Side-chain changes in a minibinder against an ASCH domain

The target was an ASCH domain-containing protein.

Target sequence: MIDLPEPYRNAVTFAFGDTPKLADDLLGLVLAGKKTSTCGAFRDFGPKGDPMPVVGRRDVVLDGAGHPAAVIETVEVVIRRFDAVDAAFAFEEGEDDQTLETWRVGHEAYFACNGGFTPDMELVCERFRLIDILKRDMD

Starting minibinder: KSIDEEPWVVLNPTEEGFEALQIMRKLIKEGKDKELAKFIRENREIFKQIFLNEEVMEFIKSYLQ

Modelled complex:
Amino acid sequence: MIDLPEPYRNAVTFAFGDTPKLADDLLGLVLAGKKTSTCGAFRDFGPKGDPMPVVGRRDVVLDGAGHPAAVIETVEVVIRRFDAVDAAFAFEEGEDDQTLETWRVGHEAYFACNGGFTPDMELVCERFRLIDILKRDMD
Amino acid sequence: KSIDEEPWVVLNPTEEGFEALQIMRKLIKEGKDKELAKFIRENREIFKQIFLNEEVMEFIKSYLQ
């Protein structure tokens, strides 16, 4: 059961990535200030899929165990083709060596395992800022 | 240079607006210009609620006579 603090009781919740390990790793990058963007396949968004992104909305990020860990605010939403992602966006995703080349290799593999990959597939690219850290210091 | 190669900065999507963008991009990618024109014109009220960057808004407006 997810127990959200009062300001975020009805907030959208999600975990990054497709495994608990990846969720923890990517959350760690957000908490460290390295990750300020994320993307998903445009085909996956909508009433039956991932929540529609809205600039100004504050979402709760879950850790790999499903516990609320951080609050982020969406500051930009951009639809672009995978092959049109630029070095600035790849850097802001915060992963690995933060280069576009490594980003492309990793994300091609990710999308191939999550619904299929083509170079012209469309992404919803979201930029965000960290608002709050929800983890308990004593745990 | 096709409009789908441009980044589409989405400012305040409604649920209907976001779904309309998915359909519109599919029609553009498939080269279905007649269907695209019809879709934009039939859904003009939805497109009034969408805020996109100038290049994409001008593209949409070119279909709204």

Nothing here was measured; every structure and outcome is a computed prediction.

Checked in silico, the first variant, Glu5Tyr with Leu21Glu, looked like a large downgrade from the start and yielded no reliable bound structure. The binder's Glu5 had only grazed target Arg81, while Leu21, in its first helix, had rested on target Ile79. A charge beside that hydrophobic residue was a plausible culprit, though neither change was tested alone.

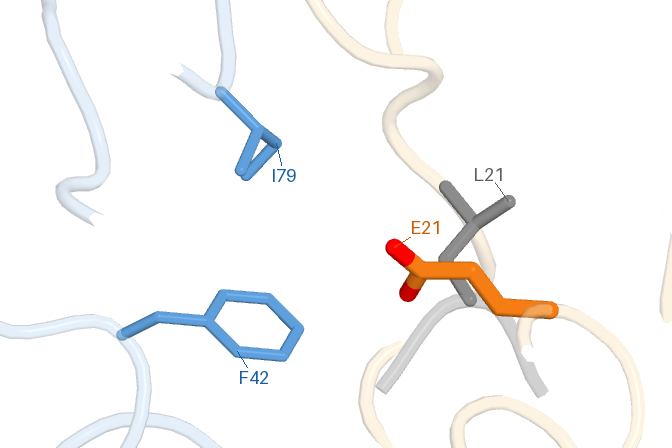
Leu21Glu beside target Phe42 and Ile79, with the old side chain in gray, the new in orange and target residues in blue. These views use one predicted model apiece and draw its polar contacts as dashes; a bond that most other predictions lack is treated as absent in the text.

For the binder carrying Phe18His and Arg25Met, predicted association was strongly disfavored relative to the start. Phe18 had nestled among the target's Phe42, Phe45, Met52, Pro53 and Val124, while Arg25 had lain across target Phe42 and Ile79 and formed a salt bridge with Glu122. No convincing complex emerged, perhaps because the first helix had given up both hydrophobic surface and a charge pair.

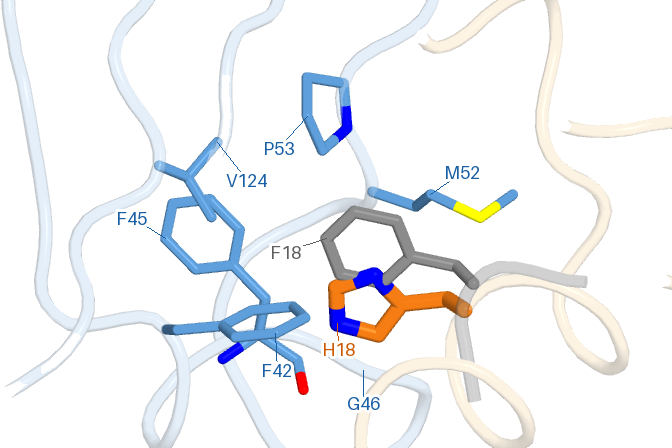
Phe18His, overlaid on the earlier pose, among target Phe42, Phe45, Met52, Pro53 and Val124.

The binder with Arg25Trp alone was predicted to underperform the start, and its placement was uncertain. Tryptophan offers ample surface for packing but no positive charge for target Glu122, which suggested that bulk could not stand in for arginine.

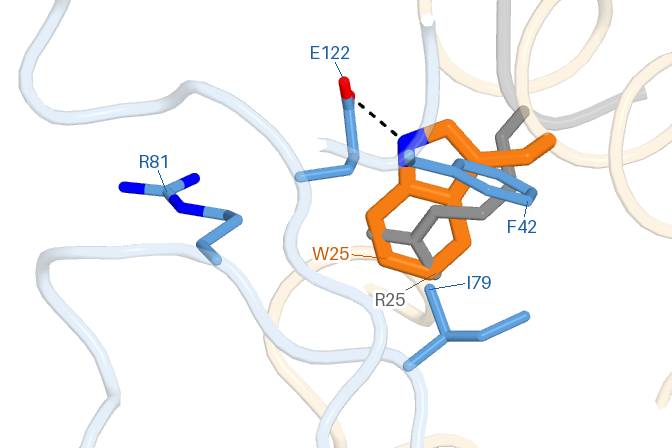
Arg25Trp with target Phe42, Ile79, Arg81 and Glu122.

Modelled together, Val10Glu and Arg25Val looked like a severe downgrade, with no dependable pose. In the binder's opening loop, Val10 had hydrogen-bonded backbone to backbone with target Val77 and leaned on both Val77 and Ile79. Glutamate probably suited that greasy strand poorly, and valine at 25 could not supply the salt bridge.

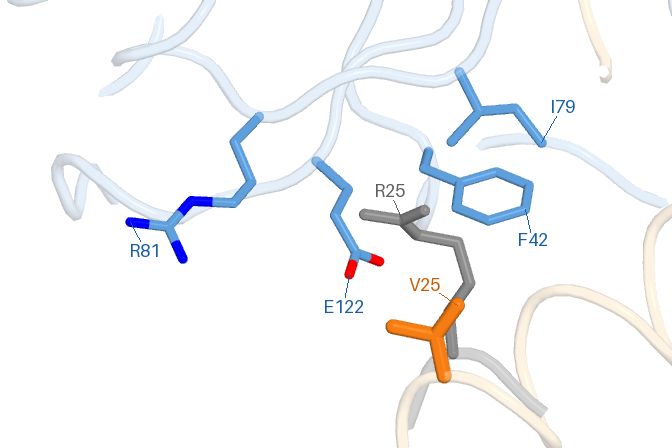
Arg25Val, overlaid on the earlier pose, with target Phe42, Ile79, Arg81 and Glu122.

With Trp8Leu, computed association was disfavored relative to the start, and the binder could not be placed with confidence. Trp8, in the same loop, had made a backbone hydrogen bond with target Ile79. Leucine can make that bond too, so this contact did not explain the loss.

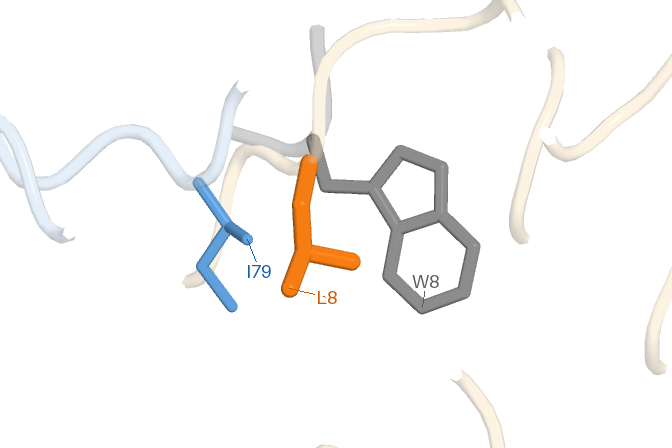
Trp8Leu, overlaid on the earlier pose, beside target Ile79.

The binder with Lys29Arg was predicted to outbind the start and became the best design so far. At this first-helix position, arginine kept lysine's salt bridge to target Asp120 and its hydrogen bond to that residue's backbone, and added packing against Asp120 and Glu122. Its broad, flat tip may have suited this acidic patch despite the target's nearby Arg81. A close approach between the like charges of binder Asp4 and target Glu122 also disappeared.

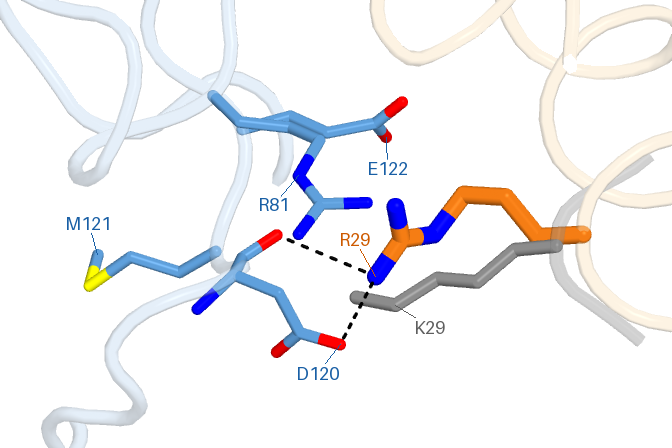
Lys29Arg with target Arg81, Asp120, Met121 and Glu122.

Added to that design, Phe18Val looked like an upgrade in silico and was kept. Valine still touched target Phe45 and Met52 and picked up Gly46, while losing Phe42 and Pro53 in this model. Binder Glu15 gained contact with target Pro47, and binder Val10 stopped packing against target Val77. A smaller hydrophobic residue may have let the helix settle better against the target's loop.

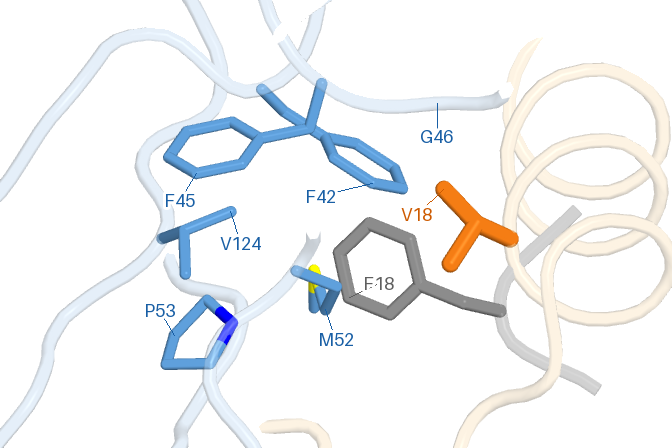
Phe18Val among target Phe42, Phe45, Gly46, Met52 and Pro53.

For the binder carrying Glu19Asp, predicted association was disfavored relative to the best design so far. Either side chain reached target Pro47 from the first helix, but binder Arg29 lost its hydrogen bond and salt bridge to target Asp120, along with its proximity to Arg81. Those lost bonds may have mattered, though their link to a shorter residue 19 was unclear.

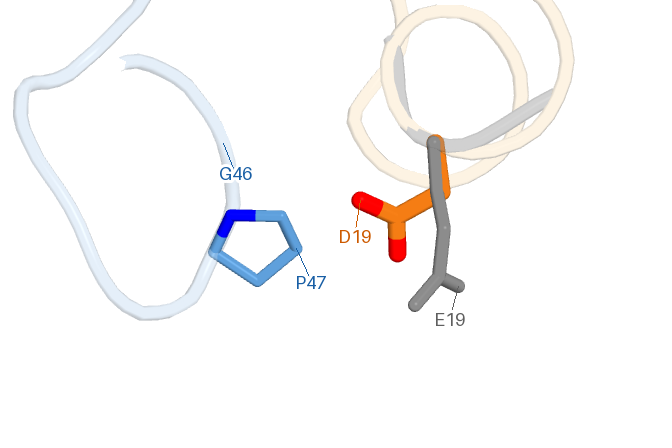
Glu19Asp beside target Gly46 and Pro47.

The binder with Lys48Glu and Phe51Lys was predicted to outbind the best design so far, and both changes were carried forward. Neither position, one in the second helix and one in a loop, made lasting contact with the target before or after. Elsewhere, binder Val10 and Leu21 gained packing against target Val77 and Phe42, respectively, while Glu15 eased away from target Pro47 and Arg29 lost its hydrogen bond to target Asp120. The benefit was presumably indirect and could not be assigned to either change.

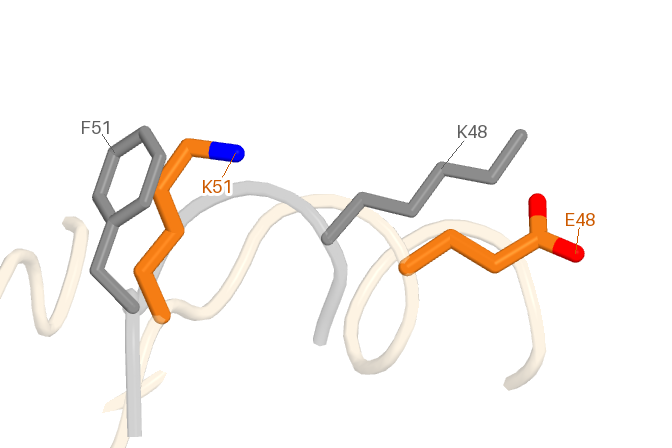
The binder's Lys48Glu and Phe51Lys, with no target residue near enough to draw.

Checked computationally, Glu15Ala looked like a large downgrade. Both glutamate and alanine, early in the first helix, only brushed target Pro47, and binder Glu19 even gained packing there. The contacts did not account for so steep a drop.

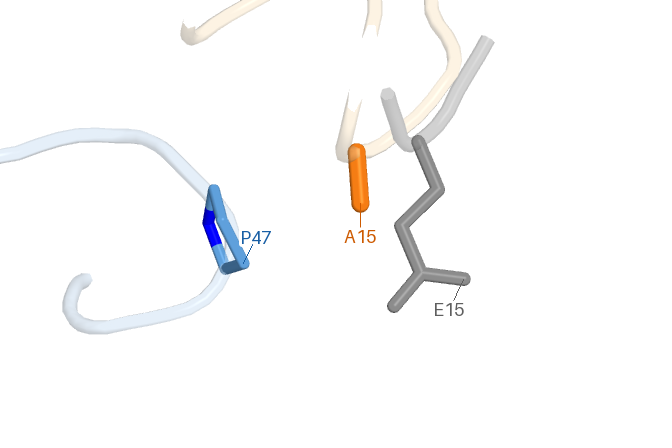
Glu15Ala beside target Pro47.

With Asp4Trp, predicted association was on par with the best design so far, and the change was not kept. Aspartate had scarcely reached target Arg81 from the opening loop, whereas tryptophan lay against Arg81 and Glu122 and hydrogen-bonded to the latter. Meanwhile binder Leu21 lost contact with target Phe42, possibly offsetting the gain.

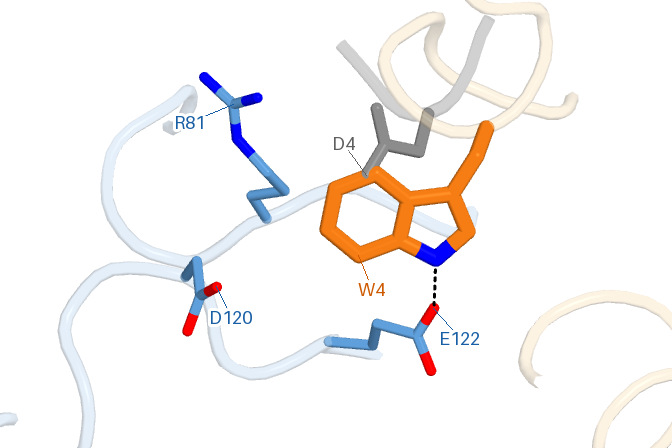
Asp4Trp with target Arg81, Asp120 and Glu122.

The binder with Leu21Phe and Arg29Lys was predicted to fall far short of the best design so far, and gave no trustworthy complex. Leu21 had been touching target Phe42, and Arg29 had been paired with target Glu122. A rigid ring may have crowded the interface, and lysine reversed an earlier improvement, but their effects could not be separated.

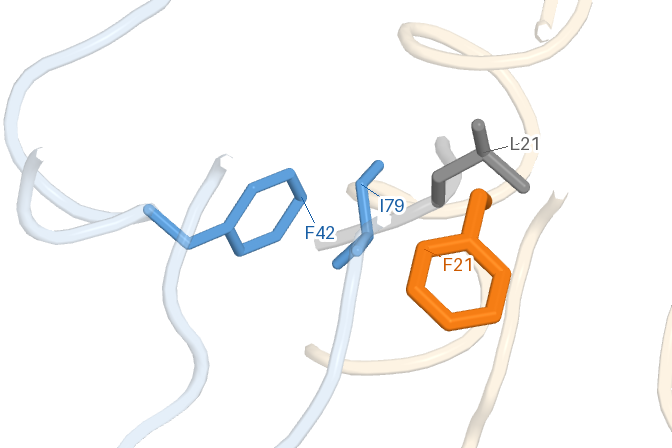
Leu21Phe beside target Phe42 and Ile79.

In silico, Trp8Ile looked like a downgrade. Isoleucine preserved the backbone bond to target Ile79 and added packing against it, but binder Arg25 came away from target Phe42 and Ile79, and Arg29 switched from target Glu122 to Asp120. The local gain apparently came at the expense of the helix's fit.

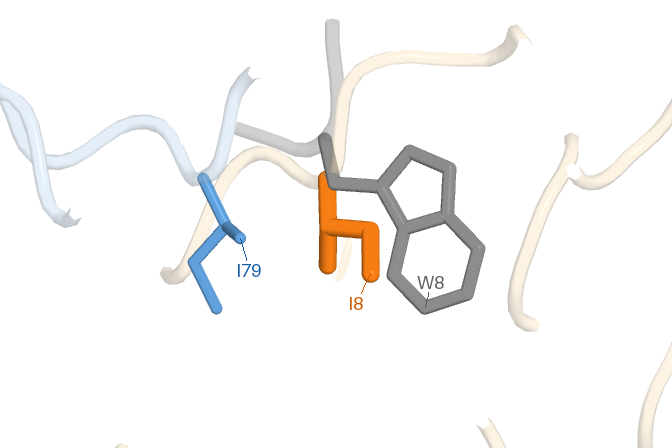
Trp8Ile beside target Ile79.

For the binder carrying Val9Asn, modelled association was disfavored relative to the best design so far. Valine had only skimmed target Val77 and Val78, and asparagine did likewise while also grazing Glu76, so the contacts explained little. Valine's preference for an extended backbone may have helped its neighbors at 8 and 10 pair with the target strand.

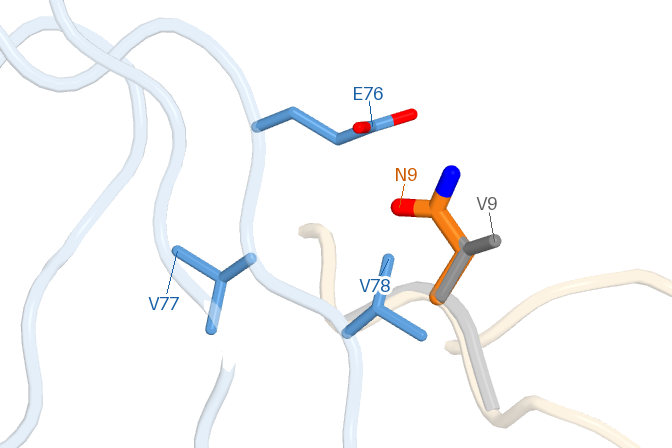
Val9Asn alongside target Glu76, Val77 and Val78.

The binder with Pro13Ile was predicted to outbind the best design so far and replaced it. Proline, just before the first helix, had sat against target Met52, while isoleucine made only glancing contact with Met52 and Val54. Binder Val10 and Leu21 also lost packing against target Met52 and Phe42, respectively. However, binder Glu15 now rested on target Gly46 and Pro47 and hydrogen-bonded to the Met52 backbone. Removing proline's constraint may have allowed that fit.

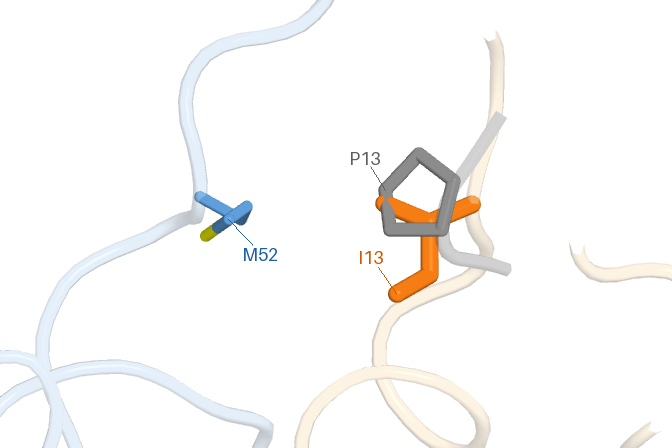
Pro13Ile beside target Met52.

Modelled on that design, Val10Trp looked like a large downgrade. Tryptophan kept valine's contacts with target Val77 and Ile79 and extended to Phe42 and Met52. But binder Glu15 lost its contact with target Gly46 and its bond to Met52, and binder Val18 left target Phe45. The large ring may have wedged the helix away from the target's loop.

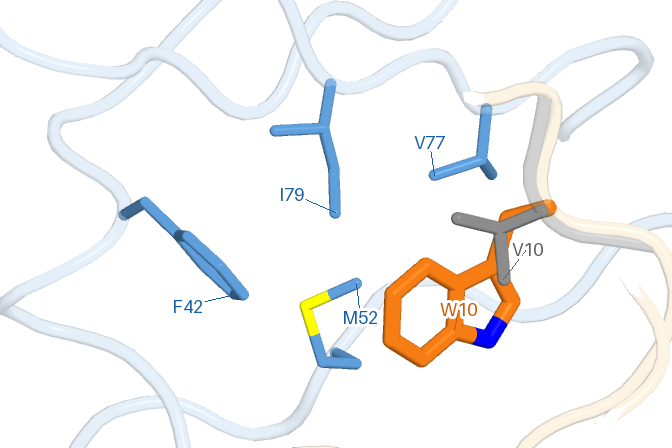
Val10Trp among target Phe42, Met52, Val77 and Ile79.

The best design overall combined Pro13Ile, Phe18Val, Lys29Arg, Lys48Glu and Phe51Lys. It was predicted to bind far better than the start, with a confidently modelled interface.

Final sequence: KSIDEEPWVVLNITEEGVEALQIMRKLIREGKDKELAKFIRENREIFEQIKLNEEVMEFIKSYLQ

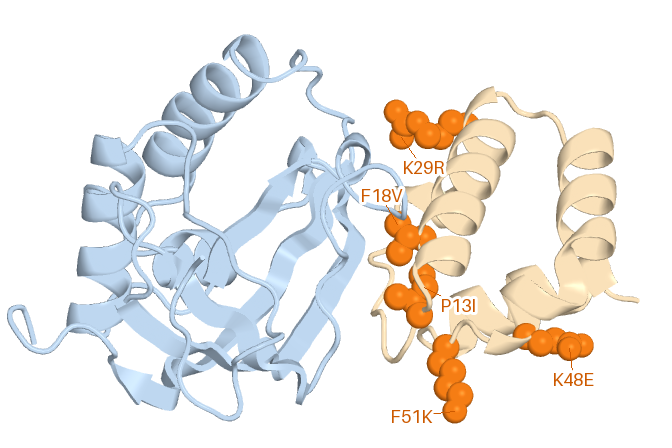
The final complex, with the target in pale blue, the binder in pale orange and side chains that differ from the start as orange spheres.

Against this target, the predictions favored a binder whose backbone at positions 8 and 10 paired with the target strand at Ile79 and Val77. Tryptophan was preferred at 8 and valine at 9 and 10. Facing the target's stretch from Phe42 to Met52, they favored isoleucine over proline at 13, a compact hydrophobic residue at 18, and glutamates at 15 and 19. Binder Gln22 hydrogen-bonded to the backbone of target Phe42 and Phe45, though it was never varied. Farther along the helix, the preferred design kept leucine at 21 and used arginines at 25 and 29 to combine packing with salt bridges to target Glu122 and Asp120. Away from the interface, the binder's Glu48 and Lys51 were favored as a pair.

The predictions argued against tryptophan at 10 or 25 and against shortening either first-helix glutamate at 15 or 19. Less certainly, because the changes came paired with others, they discouraged a negative charge at 10 or 21, histidine at 18 and phenylalanine at 21. Extra contact at one position brought no predicted benefit when it loosened the first helix's fit against the target.